# Antibody Fv design against an Adhaeribacter STAS domain-containing protein

Target sequence: MEINTYLKQDHYLISISGDIDSDKLIYLNNNLDKCLEVSTPAILIDCNHLTHVCVAGLRSLLRYQKLFQNQNKVIVLFGLQPKLEAVFFETGLDRFISLASSYNQALNLIRRN

Starting Fv: VH: EVKLLESGPGLVAPSESLSITCTISGFSLTKYDISWIRQPPGKGLEWLGVIRSDGKKYFNSLFKSRLSITRDNSKSQVFLEMDSLQTDDTAMYYCAKHEGKLLIVYWGQGTSVTVSS VL: EIVMTQSPKFMSTSIGDRVNITCKATQNVDFFVTWYQQKPGQSPQALIFLTFLNNTGVPARFTGSGSGTDFTLTINNVKSEDLADYFCLQVSRAPYTFGSGTKLEIK

In silico complex, binder last:
């Protein structure tokens, strides 16, 4: 699993590649902790190369969503592969975490006037 | 506005059958799952079963031999049927709308069923 | 079947108190726990989904925590309108099973 981060003017961009397995949770959480420390109003997660998320990884995303909501930050995941997107719909996670098909659509969601 | 309303017989004699209708509005049965849950007087809640948006049905194994769940999508109605009622089947019966498979979100007001001779 | 053991069965508290209600599962349910409030004469209302996430319109003084087998609903700054029964529900594996309930009374 590889995580790359990019600070933009109005959002913090995180690109996640590979599998989120249980042995990678510390690495994932350390990067999500940095998202809590940045001053941007939005966090965008690039999931185009994200291939798998274990149950504990989903739990981490939920916990951080609540923490971001407490900071009035918007989180958007974009580019989820069809199998992972289906997991979000089936569990009801899409009720709490915004999904977009592309980076441009994610930008449109955070830049609505 | 999401709404669910249960309608049932009120009083049923022992060994007879129960039929309850859940009438829904504000959403489509072809897109959302409906669970049936009951609550005996002064007791906790029991999940009875679910009809999925695709029409597949799953029942709690404790009740599976006595339960039937069906629907009429054109009338926006879901039906619960239970056979061979006994006095311990006395309960408030609810239908509830899911969001996704796992979130049971909106409940009807319930309908009271008493099994008594 | 997964049994959800809820405690306490009864609790009497004062306005302004903090209340903890626990659920313990006989098997790992990860984070797939929902909390419900049922006021007298009413149907259940969802408070917390997926262990952590407040349902729309639920005040922030309601919080959920836990994972695996141990789960807690916390009510901060209890108000008179919190007089209700509270239930947990696991949705990790069918049949879905509720906790036995906690009756919260206000002194």

The target was a STAS domain-containing protein from Adhaeribacter, possibly a single domain of it. Binder residues carry H: (heavy chain) or L: (light chain) and are numbered sequentially along each chain; target residues have no prefix. All structures and outcomes here were computed predictions, not laboratory measurements.

The site was largely helical. The starting light chain covered Val55, Leu58, Leu62, Leu93 and Phe96, a hydrophobic patch bordered by Arg59, Lys66 and Arg95. CDR-H3 met Glu90, Thr91, Gly92 and Arg95.

## The hydrophobic patch and its borders

Round 1 tested L:p.Phe31Thr in CDR-L1, where the phenylalanine lay against Val55, Leu58, Arg59 and Leu62. Adding this mutation was predicted to make binding far weaker. The variant could not be placed reliably on the target. Threonine was probably too small and polar to cover that surface.

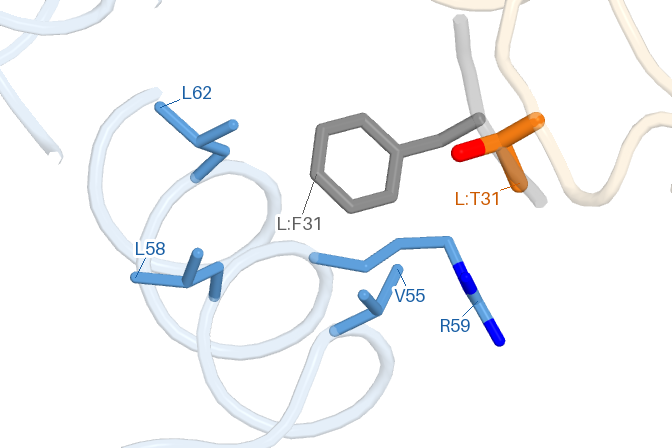
L:p.Phe31Thr beside Val55, Leu58, Arg59 and Leu62, with the old side chain gray, the new one orange and target residues blue. Here and below, any dashes link polar atoms that lie close in one sampled model; the text counts only contacts that most of the models share.

Round 2 made H:p.Gly100Gln in CDR-H3, at a glycine that only grazed Phe89 and Glu90. In this variant, the modelled interaction was greatly weakened. No dependable binding geometry emerged. The loop may have needed glycine's small size or its unusual range of backbone angles.

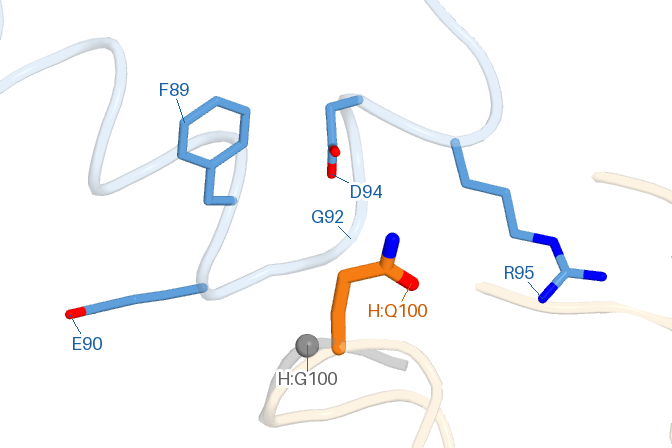
H:p.Gly100Gln with Phe89, Glu90, Gly92, Asp94 and Arg95.

Round 3 introduced L:p.Asn55Ala in CDR-L2, replacing an amide that hydrogen-bonded to Arg95. With it, the binder was predicted to grip the target worse. Its placement was uncertain, but alanine's side chain cannot form hydrogen bonds, so losing that link was a plausible cause.

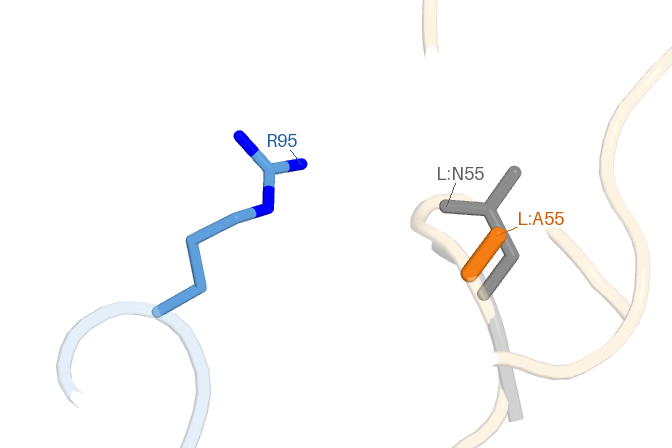
L:p.Asn55Ala beside Arg95.

Round 4 tried L:p.Phe49Ile, at a framework residue that rested on Phe96. As far as computed binding went, the mutation was highly detrimental. The complex was too uncertain to assign contacts. A shorter, branched side chain likely could not reproduce the fit between the aromatic rings.

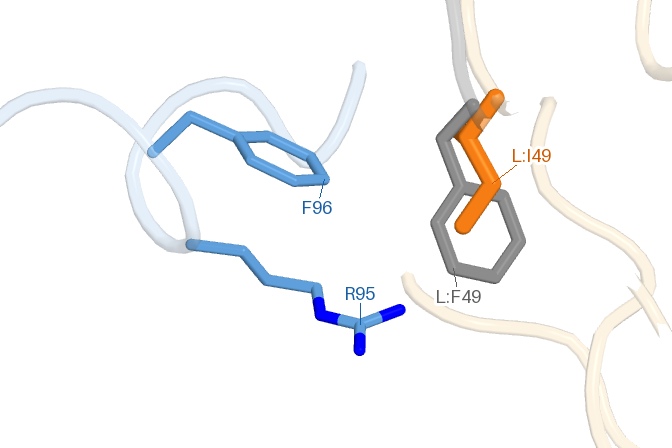
L:p.Phe49Ile with Arg95 and Phe96.

Round 5 returned to the glycine near Phe89 and Glu90 with H:p.Gly100Asp. This left the predicted hold far looser than that of the running best, still the starting Fv. No trustworthy arrangement was found. Repulsion from Glu90 or Asp94 may have contributed, but uncharged glutamine had also fared badly, which pointed to the loss of glycine itself.

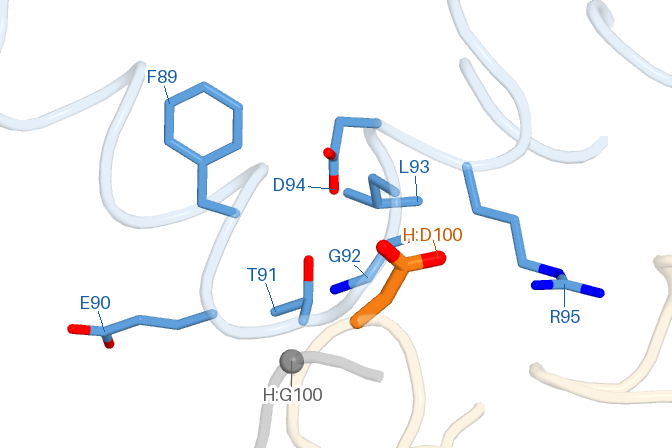
H:p.Gly100Asp, overlaid on the earlier design's pose, with the target stretch from Phe89 to Arg95.

## CDR-L2 and CDR-H1

Round 6 tested L:p.Phe52Leu. The phenylalanine leaned on Arg59, and its backbone hydrogen-bonded to Lys66. Predicted binding strength was higher than for the running best, and the mutation was carried forward. Leucine kept the backbone bond and settled against Leu62 and Arg63, perhaps because a compact aliphatic group fitted this helix better than a ring.

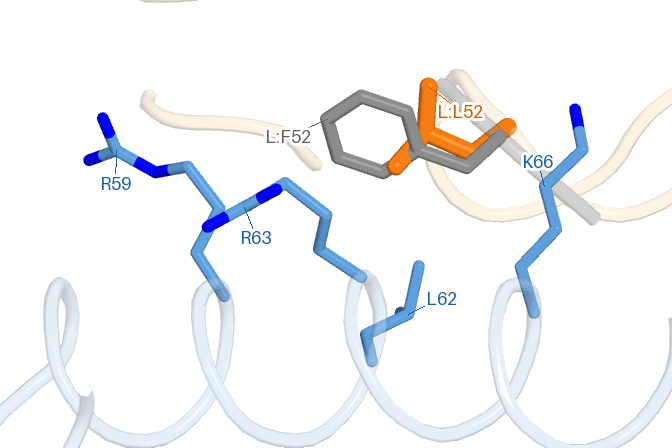
L:p.Phe52Leu with Arg59, Leu62, Arg63 and Lys66.

Round 7 made H:p.Ile34Val in CDR-H1, at a residue with no consistent target contact. Adding it was expected to make binding no different, and it was not kept. Valine also stayed clear of the target, which probably explained the tolerance.

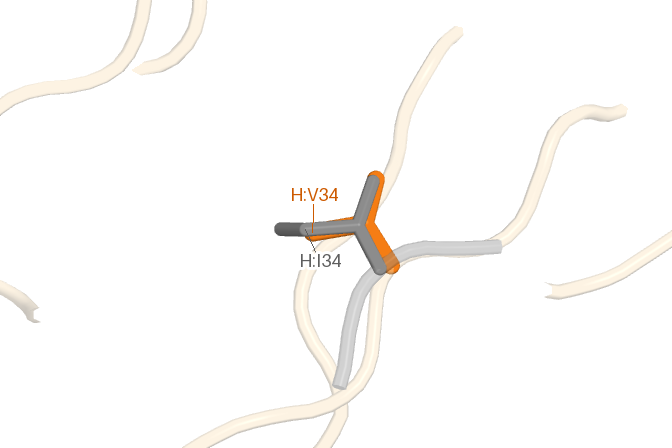
H:p.Ile34Val, with no target residue near enough to draw.

Round 8 introduced L:p.Leu53Met, where leucine touched Leu62 and Phe96. In this variant, the computed interaction was greatly strengthened, and it became the running best. Methionine retained those partners and reached Lys66. Elsewhere, H:Leu103 gained contact with Arg95, and L:Phe31 with Leu93. The longer, flexible side chain may have let the whole Fv sit more snugly.

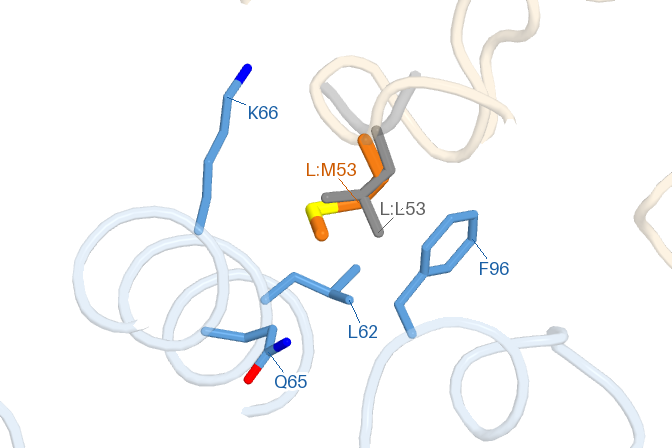
L:p.Leu53Met with Leu62, Gln65, Lys66 and Phe96.

## Around Glu90 and Thr91

Round 9 combined H:p.Leu103Phe + L:p.Phe32Tyr. H:Leu103 lay against Gly92 and Arg95, and L:Phe32 against Thr91. With this pair, the binder gripped worse in the prediction, and both mutations were dropped. H:Phe103 added Phe96 to its partners, and L:Tyr32 still touched Thr91. However, H:Lys101 and H:Leu102 lost their main-chain hydrogen bonds to the Glu90 backbone, and H:Lys101 stopped packing there. Extra bulk may have displaced CDR-H3, though neither mutation could be blamed individually.

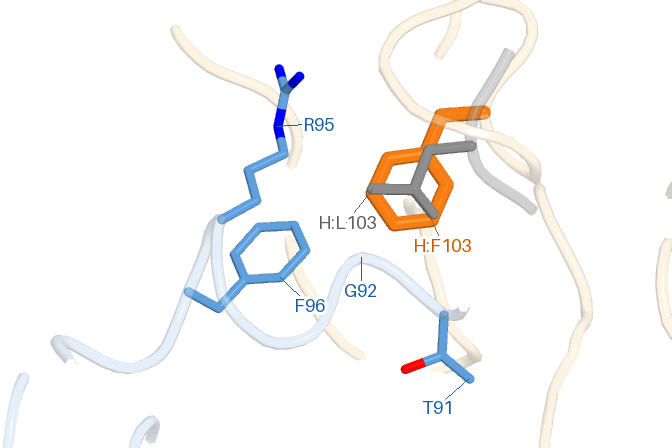
H:p.Leu103Phe with Thr91, Gly92, Arg95 and Phe96.

Round 10 changed only the CDR-L1 ring touching Thr91, through L:p.Phe32Val. For predicted binding, this was strongly detrimental. Valine made no lasting target contact. H:Lys101 no longer pressed on Glu90, H:Leu102 lost its backbone bond to that residue, and L:Phe31 parted from Leu93. The ring apparently helped position neighbouring parts of the interface.

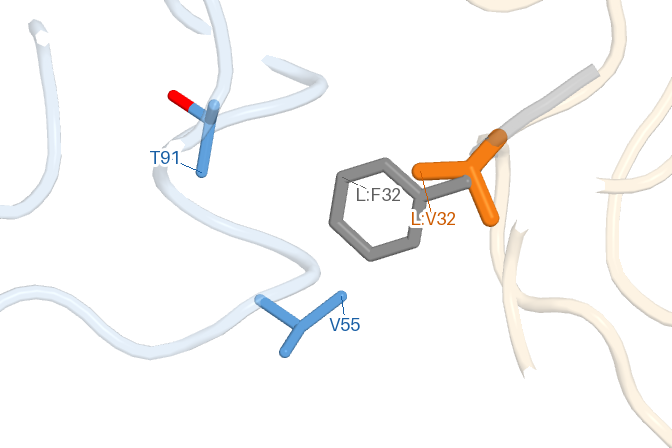
L:p.Phe32Val with Val55 and Thr91.

Round 11 paired H:p.Glu99His + H:p.Leu102Lys. The glutamate formed a salt bridge with Arg95, while the leucine touched Thr91 and bonded backbone to backbone with Glu90. The pair left the modelled hold tighter than that of the running best, and both mutations were kept.

H:His99 exchanged the salt bridge for packing against Phe89 and a hydrogen bond to Asp94. H:Lys102 preserved leucine's contacts, and L:Ser67 lost touch with Arg59. A more positive loop may have suited the acidic Glu90 and Asp94, but neither mutation was tested alone.

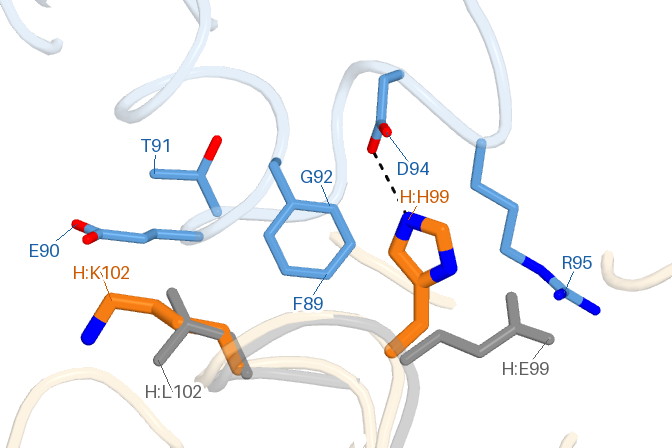
H:p.Glu99His + H:p.Leu102Lys with Phe89, Glu90, Thr91, Asp94 and Arg95.

## CDR-L2 and CDR-H3

Round 12 tried L:p.Leu52Ile. By then, the leucine rested on Arg59 and Arg63, with its backbone still bonded to Lys66. Computed binding strength seemed level with the running best, so leucine stayed. Isoleucine kept the bond and touched Leu62 and Arg63, suggesting that either aliphatic shape could fit.

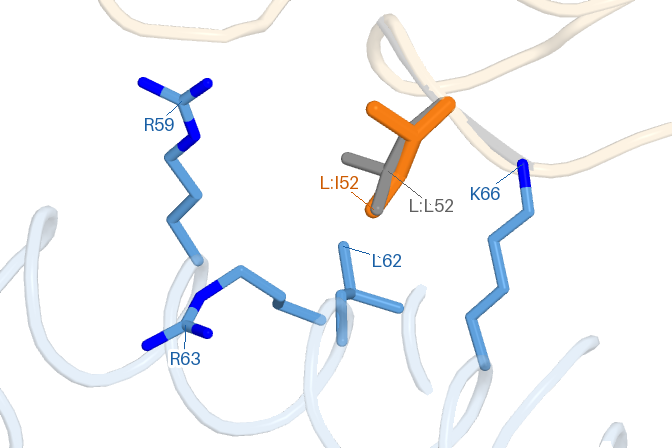
L:p.Leu52Ile with Arg59, Leu62, Arg63 and Lys66.

Round 13 combined H:p.Gly100Leu + H:p.Lys102Phe. The glycine skimmed Phe89 and Glu90, while the lysine touched Thr91 and made its backbone bond to Glu90. Adding the pair was predicted to make binding much weaker.

H:Leu100 pressed against Phe89 and Glu90, H:Phe102 added packing against Glu90, and the light chain gained contacts with Arg59, Leu62 and Lys66. Yet H:His99 lost Phe89, H:Lys101 lost its backbone bond to Glu90, and H:Leu103 lost Arg95. Loop distortion from replacing glycine would agree with rounds 2 and 5, although the phenylalanine could also have contributed.

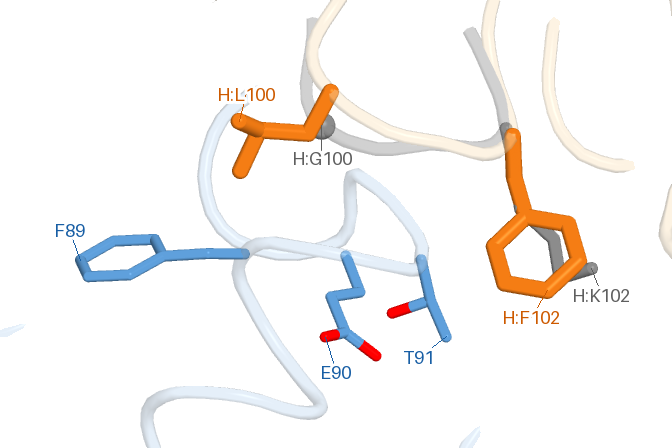
H:p.Gly100Leu + H:p.Lys102Phe with Phe89, Glu90 and Thr91.

Round 14 made H:p.Leu103Gln, at the leucine lying on Gly92 and Arg95. In this variant, the predicted interaction was preserved, and the running best stood. Glutamine still touched Gly92 and hydrogen-bonded to Arg95 and the backbones of Thr91 and Gly92. L:Phe49 picked up Arg95, and the packing of L:Leu52 shifted from Arg63 to Lys66. The new bonds may only have repaid the cost of removing an amide from water.

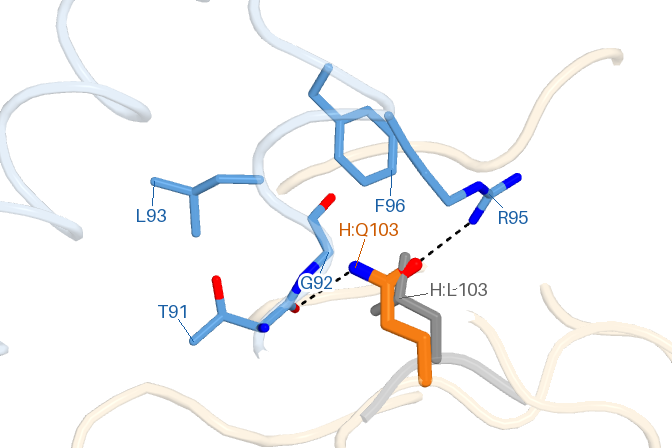
H:p.Leu103Gln with Thr91, Gly92, Leu93, Arg95 and Phe96.

## CDR-L1 at Val55

Round 15 tested L:p.Asp30Glu, where aspartate sat against Val55. With it, the modelled binder gripped about the same, and aspartate was retained. Glutamate also met Val55, while L:Leu50 lost contact with Leu93. A longer acid presumably offered little more to a nonpolar partner.

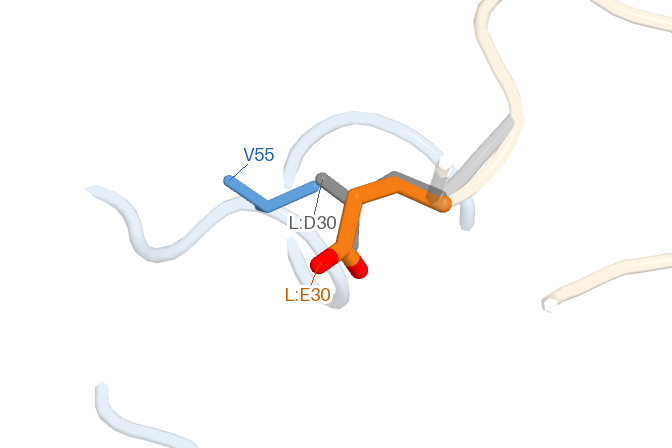
L:p.Asp30Glu beside Val55.

Round 16 introduced L:p.Phe31Trp, at the ring covering Val55, Leu58, Arg59, Leu62 and Leu93. As far as predicted binding went, it was detrimental. Tryptophan kept those partners and hydrogen-bonded to the Val55 backbone, but L:Leu50 lost Leu93 and L:Leu52 lost Arg63. The larger ring may have nudged CDR-L2 away. Together with round 1, this suggested a site sized for phenylalanine.

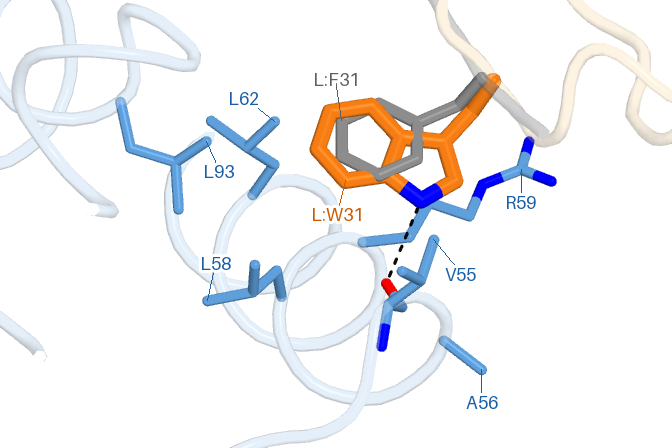
L:p.Phe31Trp with Val55, Leu58, Arg59, Leu62 and Leu93.

## The whole interface

The overall best design arose in round 11 and carried H:p.Glu99His + H:p.Leu102Lys + L:p.Phe52Leu + L:p.Leu53Met. It was predicted to bind far better than the starting Fv, with a confidently modelled interface.

Final Fv: VH: EVKLLESGPGLVAPSESLSITCTISGFSLTKYDISWIRQPPGKGLEWLGVIRSDGKKYFNSLFKSRLSITRDNSKSQVFLEMDSLQTDDTAMYYCAKHHGKKLIVYWGQGTSVTVSS VL: EIVMTQSPKFMSTSIGDRVNITCKATQNVDFFVTWYQQKPGQSPQALIFLTLMNNTGVPARFTGSGSGTDFTLTINNVKSEDLADYFCLQVSRAPYTFGSGTKLEIK

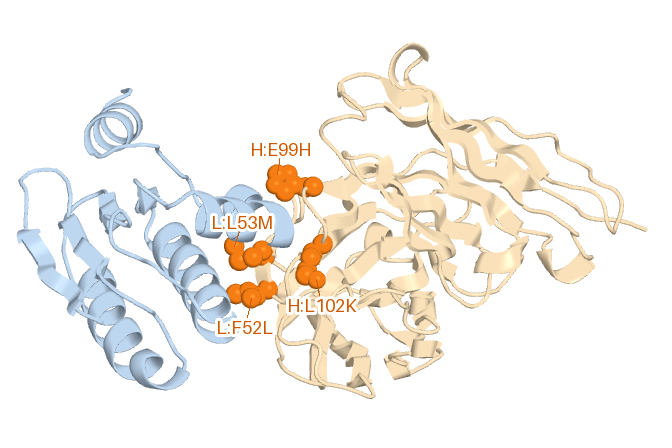
The final complex, with the target pale blue, the binder pale orange and side chains that differ from the start as orange spheres.

On the light chain, the predictions favored phenylalanine at three positions: L:Phe31 on the hydrophobic patch, L:Phe32 on Thr91 and L:Phe49 on Phe96. They also favored leucine or isoleucine at L:52, a flexible methionine at L:53 against Leu62 and Phe96, and the hydrogen-bonding L:Asn55 beside Arg95.

In CDR-H3, they favored glycine at H:100 and a loop that kept H:101 and H:102 bonded to the Glu90 backbone, with H:Lys101 also forming a salt bridge there. H:His99 and H:Lys102 were favored as a pair. H:103 accepted leucine or glutamine, and conservative swaps elsewhere, at H:34 and L:30, mattered little.

The predictions argued against shrinking the three light-chain phenylalanines, enlarging L:Phe31, removing the L:Asn55 amide, giving H:100 a side chain, or adding bulk at H:103 and L:32 together. Extra local contacts were not favored when they came at the expense of the backbone pairing with Glu90.